# Editing a nanobody against an HTH crp-type domain

An arginine on one of the target's helices offers a binder both a positive charge to pair with and a long side chain to lie against. The target is an HTH crp-type domain-containing protein from Betaproteobacteria, and the binder is a nanobody. All structures and outcomes here are computed, and none comes from experiment.

Target sequence: MTDKLRTALVAMEEMALLPAPQRVARRLALMAEGYGQWTDAGRSRRVIALSQEELSLMLALSRQTINQILKDLQARGLLQVHRGEIEVCDLPALRAAGG

Starting nanobody: QVKLQQSGGGLVQPGGSLRLSCAASESVSNVEAMGWYRQAPGNQRELVATINSSGRTNYADSVKGRFTISRDNAKNTVYLQMNNLEPGDTAVYYCNLVVGKGLYDFPHYWGQGTQVTVSS

In silico complex, binder last:
């Protein structure tokens, strides 16, 4: 009993203290799993209709911080940023980055 | 420290082809991804293509179907085959290497840049 409660509390504390890049990846992976599936031109495509301003508000991070994190994730091949949307290119890897 | 040496590029007519190469100076462990970016005068550097450690590729919409990124792991080299070039492809092209050093530590290394000019 006590060990299960301690484990849960530690997990909650870790989630509250997660680095900004992890928080962004986690949020995007969750959104892609729930709403982002789409087939376009015969290819599977996971697209989130989300602006960087909206993401900034959701996570209480500056737009500059969001932009930098998204550029890094894009360079890693996990996603691609488009106007008003974010395409998830590697959902398993994005989920892993989110912890 | 990893150094990236680019080659290829030059002047070509519309409809032509070029192949860019980028070689790492030494074998690099924990390569997260490699990619190509380009920058035209007065513009910000933009993504062209990426290839990750599993071989998954991604392309900017403007180059899909015309450009192909590939990697030769034995030579620590990434390539960009550019076909059916258009004047809008004129830019300085930079290769990018992303290394995984830690859980949230992904340093980037950049090549020196090579000019591609598409002009009739």
């Amino acid at each position: 009993m006590t060990d299960k409660l301690r484990t849960a509390l530690v997990a909650m504390e870790e989630m509250a203290l997660l680095p900004a890049p992890q928080r962004v990846a986690r949020r995007l992976a969750l959104m892609a799993e729930g709403y982002g599936q789409w087939t376009d031109a015969g290819r599977s495509r996971r697209v989130i209709a989300l602006s960087q301003e909206e993401l900034s508000l959701m996570l209480a991070l500056s737009r500059q911080t969001i932009n930098q994190i998204l550029k890094d994730l894009q360079a890693r091949g996990l996603l691609q940023v488009h106007r008003g949307e974010i395409e998830v290119c590697d959902l398993p890897a994005l989920r892993a980055a989110g912890g | 420290q990893v150094k990236l040496q680019q080659s290829g590029g030059g002047l070509v007519q519309p409809g032509g082809s070029l192949r860019l190469s980028c070689a790492a100076s030494e074998s690099v462990s924990n390569v997260e991804a490699m990619g190509w970016y380009r920058q035209a005068p007065g513009n910000q550097r933009e993504l062209v293509a990426t290839i990750n450690s599993s071989g998954r590729t991604n392309y900017a919409d403007s180059v899909k179907g015309r450009f192909t990124i590939s990697r030769d792991n034995a030579k620590n080299t990434v390539y960009l085959q550019m076909n059916n070039l258009e004047p809008g492809d004129t830019a300085v092209y930079y290769c990018n290497l992303v290394v995984g050093k830690g859980l949230y530590d992904f340093p980037h290394y950049w090549g020196q840049g090579t000019q591609v000019t598409v002009s009739s």

Numbering is sequential along each chain and follows no antibody scheme. In the starting model, that arginine, target R76, forms a salt bridge with binder E32 and lies against binder A33 and F106. CDR2 meets target G77, Q80, C89 and D90, while CDR3 also reaches P19, Q22, D72 and A75. Each candidate edits the incumbent, the best nanobody so far, and is compared with it.

## A33Y and R56F

This candidate ranks far worse than the starting design. In the incumbent, A33 rests against target R76, while R56 forms a salt bridge with target D90 and hydrogen-bonds to the C89 backbone. Tyrosine may crowd R76, and phenylalanine cannot make those polar contacts, but the candidate has no reliable pose to show which matters. Neither edit is kept.

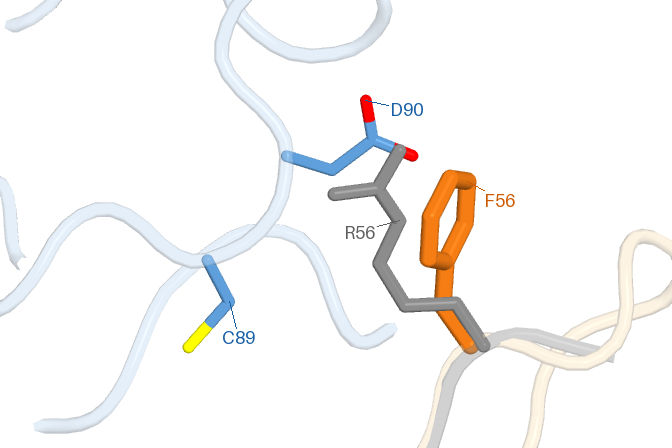
R56F is overlaid on the earlier pose near target C89 and D90, with the old side chain gray, the new one orange and target residues blue. The close-ups each come from a single predicted structure, whose polar contacts are dashed; the text goes by what most predictions agree on, which may be fewer bonds.

## N58L and N96G

Together, N58L and N96G are predicted to be very harmful. Binder N58 hydrogen-bonds to the target G77 backbone and touches C89, whereas N96 only grazes target A75. The candidate cannot be placed with confidence. Leucine gives up a polar amide and glycine may loosen the base of CDR3, so either could be responsible.

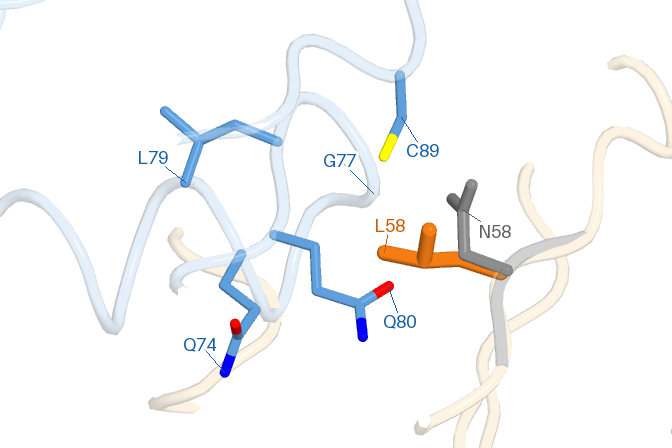
N58L is superimposed on the earlier pose beside target G77, Q80 and C89.

## T50N and T57I

With T50N and T57I, predicted affinity increases greatly. T50 only brushes target Q74, A75 and G77, but the longer N50 hydrogen-bonds to the Q74 backbone. Position 57 has no steady target contact before or after.

Nearby, binder N52 gains a hydrogen bond to the target G77 backbone, and binder S54 gains one to D90. The binder loses the R56 salt bridge, the N58 bond to G77 and the L47 contact with Q80. Asparagine plausibly suits the exposed backbone at this helix end, although the edits are not tested separately. Both are carried forward.

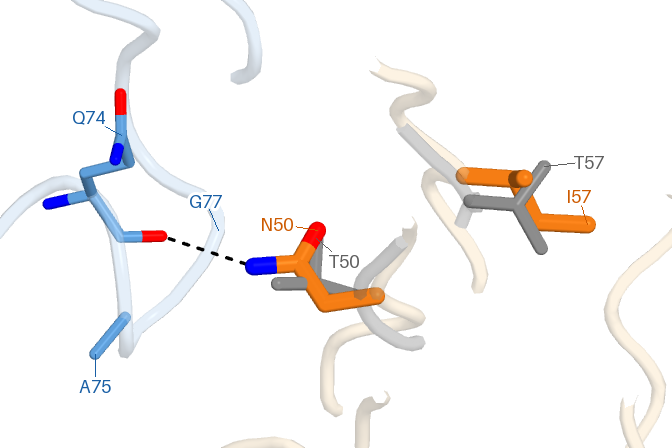
T50N and T57I are shown with target Q74, A75 and G77.

## N52W and V98T

The pair N52W and V98T underperforms severely in silico. Binder N52 links the target G77 backbone and D90 through hydrogen bonds, and V98 sits against target A75. No dependable pose emerges. Tryptophan is probably too bulky to replace that link, and threonine adds polarity at a nonpolar contact.

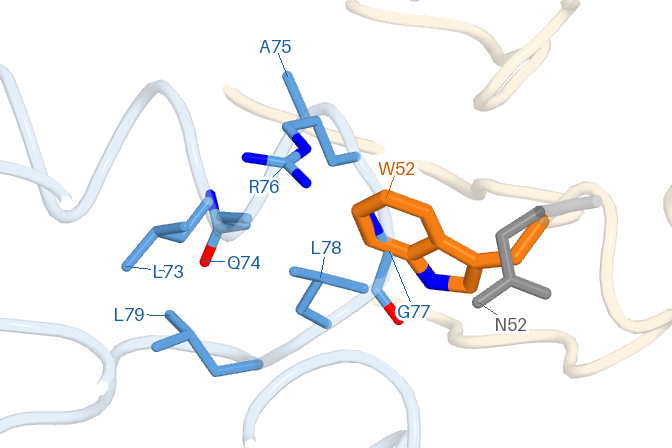
N52W is laid onto the earlier pose along target L73 to L79.

## N58M and F106E

Predicted affinity decreases sharply with N58M and F106E. In the incumbent, N58 touches target C89 and F106 lies against target R76, while the candidate's placement is uncertain. Glutamate could in principle pair with arginine, but here that option may not compensate for losing the ring. The methionine may also contribute.

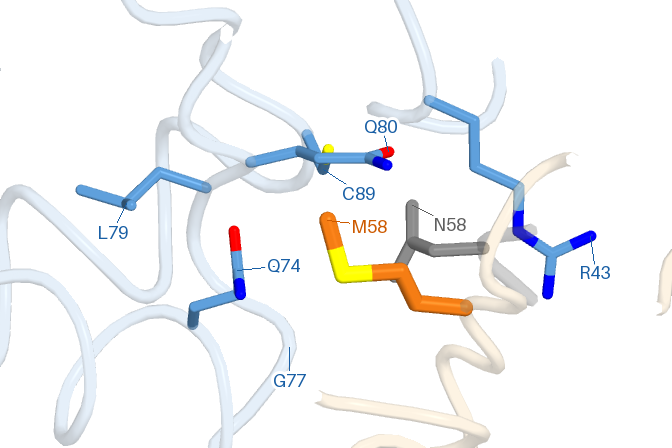
N58M appears with target R43, G77, Q80 and C89.

## Y104P and F106S

The candidate carrying Y104P and F106S ranks worse. Y104 contacts target P19 and hydrogen-bonds to Q22 and the A97 backbone, whereas P104 rests on target P21, now joined by binder L103. S106 replaces ring packing on target R76 with a hydrogen bond. The new contacts apparently fall short of what the aromatic side chains supply.

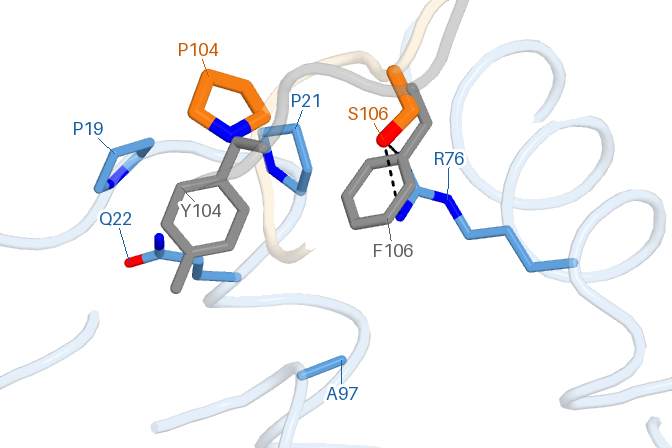
Y104P and F106S are drawn with target P19, P21, Q22, R76 and A97.

## N58T and F106I

Combining N58T with F106I is predicted to be harmful. T58 keeps the contact with target C89 and adds Q80, and I106 still lies against target R76. The hydrogen bond from binder N50 moves from the backbone of target Q74 to that of A75. These modest changes do not clearly explain the decline.

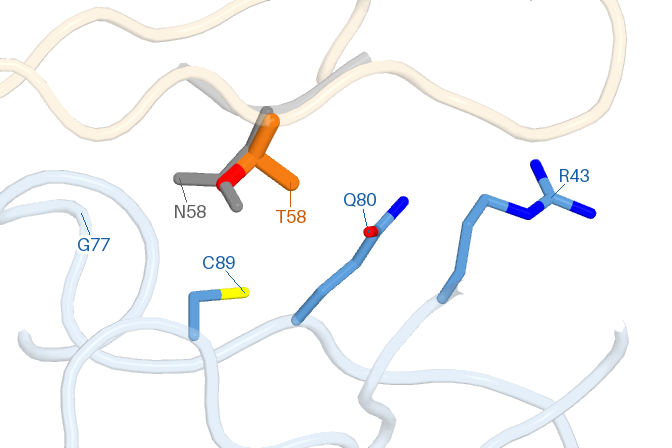
N58T is shown among target R43, G77, Q80 and C89.

## S54V and V98I

With S54V and V98I, the nanobody ranks far worse. Valine lacks the hydroxyl through which S54 bonds to target D90, and isoleucine adds bulk where V98 meets target A75. Either change could disturb the fit, but there is no trustworthy pose to confirm it.

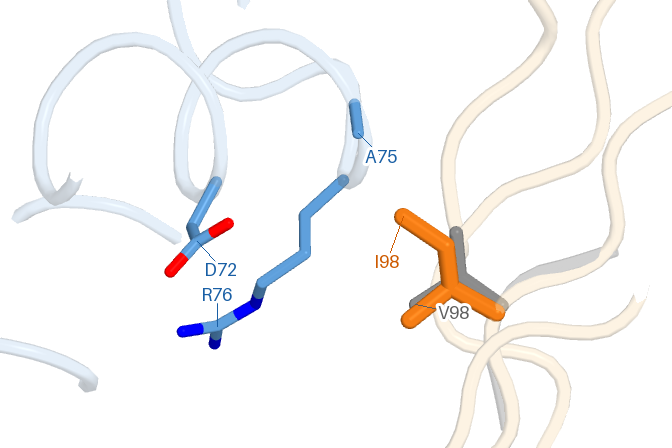
V98I is overlaid on the earlier pose beside target D72, A75 and R76.

## N58R and F106L

This candidate underperforms by a wide margin in silico. The incumbent's N58 touches target C89 and its F106 touches R76, but the new contacts cannot be assigned reliably. Arginine may bring unwelcome positive charge near target R43, and leucine lacks a flat face for R76.

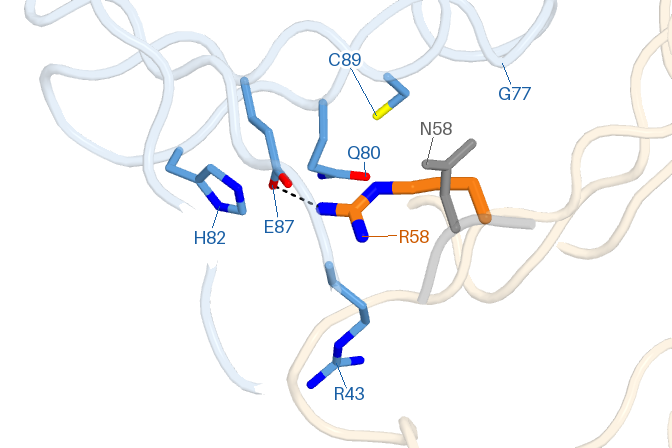
N58R is displayed with target R43, Q80, H82, E87 and C89.

## R56W and Y104D

The pair R56W and Y104D outperforms the incumbent in silico. By now R56 only rests against target D90, whereas W56 spreads across S44, R45, C89 and D90. Binder N58 and the I57 backbone gain hydrogen bonds to target R45, and N58 leaves C89. D104 gives up the tyrosine's hydrogen bonds and only skims target P19, P21 and Q22. The broader CDR2 contact seems to outweigh that loss, and both edits are carried forward.

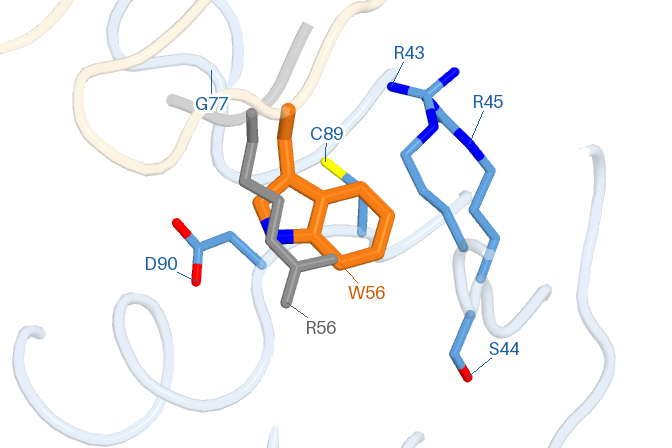
R56W is shown with target R43, S44, R45, C89 and D90.

## E32M and F106L

Introducing E32M and F106L is predicted to be strongly harmful. Both original residues lie against target R76, with E32 supplying the salt bridge. In the candidate the binder shifts, so that M32 meets target M31 and L106 meets target L30 and M31. This suggests that the charge and ring around R76 help set the binder's position.

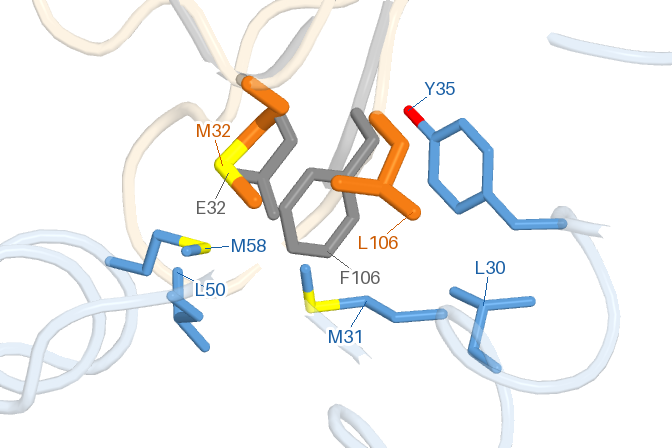
E32M and F106L appear near target L30 and M31, with the old binder laid onto the new pose.

## W56R and I57L

Predicted affinity decreases steeply with W56R and I57L. The restored arginine touches only target D90, giving up S44, R45 and C89. The hydrogen bonds from binder positions 57 and 58 to target R45 disappear, and N58 returns to C89. This reversal supports a role for W56 in seating CDR2, although I57L may share the blame.

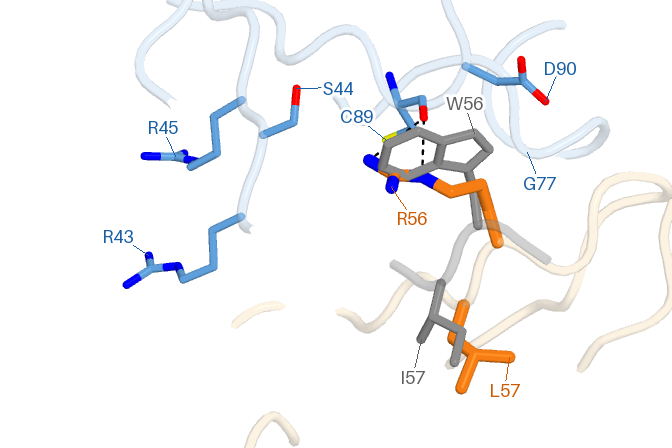
W56R and I57L are drawn beside target S44, R45, C89 and D90.

## N52V and N58M

The candidate with N52V and N58M ranks far worse. N52 hydrogen-bonds to target G77 and D90, while N58 bonds to target R45 and touches Q80. Nonpolar replacements cannot reproduce these amide bonds, which may be why the model finds no convincing pose.

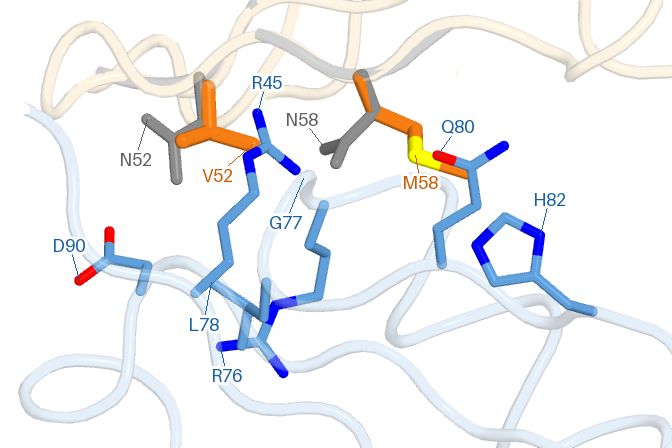
N52V and N58M are superimposed on the earlier pose near target R45, G77, Q80 and D90.

## S54R and W56S

Together, S54R and W56S underperform heavily in silico. R54 exchanges the serine's hydrogen bond for a salt bridge with target D90. S56 bonds to the target C89 backbone but loses the tryptophan's broad packing. Binder N58 again trades target R45 for C89, and N52 no longer packs against G77. An added charge pair appears to be a poor substitute for that coverage.

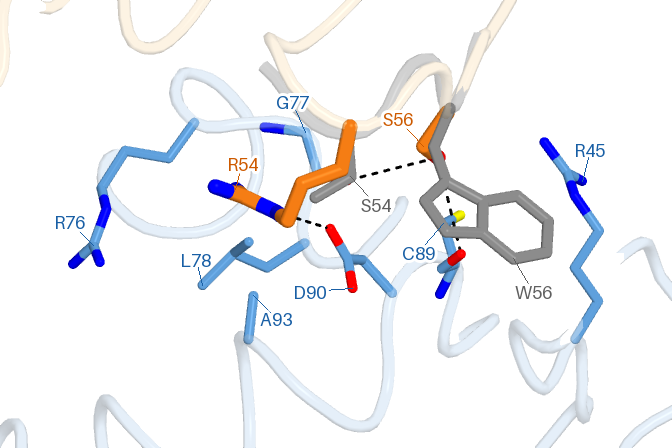
S54R and W56S are shown with target R45, G77, C89 and D90.

## Y59V and L103R

Combining Y59V with L103R is predicted to be helpful. Position 59 bonds to target Q80 through its backbone, and valine preserves this. L103 scarcely reaches the target, whereas R103 lies against Q22 and hydrogen-bonds to the backbone of A96 and A97. Arginine suits the free carbonyls at a helix's C-terminal end, a plausible source of the gain, though neither edit is isolated. Both are carried forward.

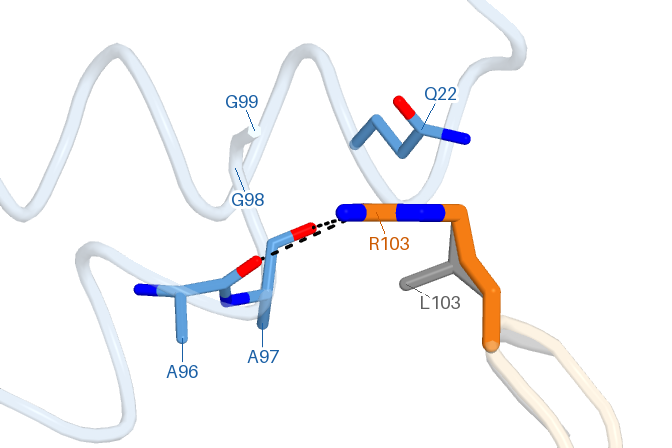
L103R appears with target Q22 and A96 to G99.

## N50T and N52T

With N50T and N52T, the candidate ranks far worse. The incumbent's N50 bonds to the backbone of target Q74 and A75, and its N52 bonds to G77 and D90. No reliable pose results. Threonine is polar too, but may be too short and branched to span the same gaps. The incumbent stays.

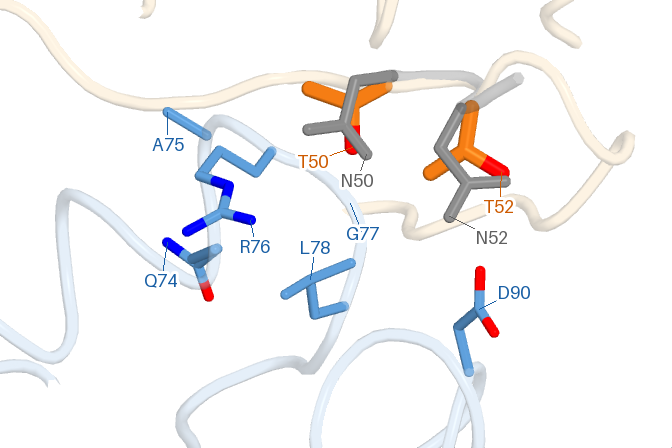
N50T and N52T are laid onto the earlier pose near target Q74, A75, G77 and D90.

## The final design and what the predictions favor

The best design carries T50N, R56W, T57I, Y59V, L103R and Y104D. It ranks far better than the start, and its interface is predicted with confidence.

Final nanobody: QVKLQQSGGGLVQPGGSLRLSCAASESVSNVEAMGWYRQAPGNQRELVANINSSGWINVADSVKGRFTISRDNAKNTVYLQMNNLEPGDTAVYYCNLVVGKGRDDFPHYWGQGTQVTVSS

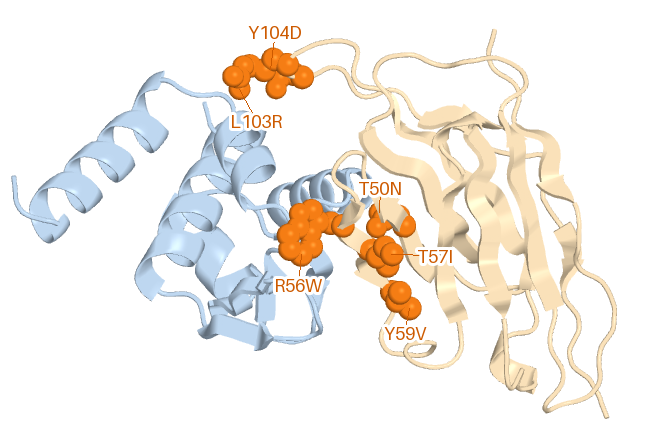
The final complex shows the target in pale blue and the binder in pale orange, with side chains that differ from the start as orange spheres.

The predictions favor a CDR2 that combines compact polar side chains with a broad aromatic one. Asparagines at binder positions 50 and 52 engage the target backbone at Q74, A75 and G77, while N52 and S54 bond to target D90. W56 covers target R43 to R45, C89 and D90, and N58 bonds to R45. Binder positions 57 and 59 contribute through their backbones.

Elsewhere, the models favor an acidic E32, a small A33 and an aromatic F106 around target R76, a compact nonpolar V98 against target A75, and a long, basic R103 reaching the backbone of target A96 and A97.

They disfavor nonpolar replacements for the hydrogen-bonding side chains of CDR2, threonine in place of its asparagines, and removal of W56 or of the charge and ring beside R76. Because all edits come in pairs, each preference at a single position remains an inference.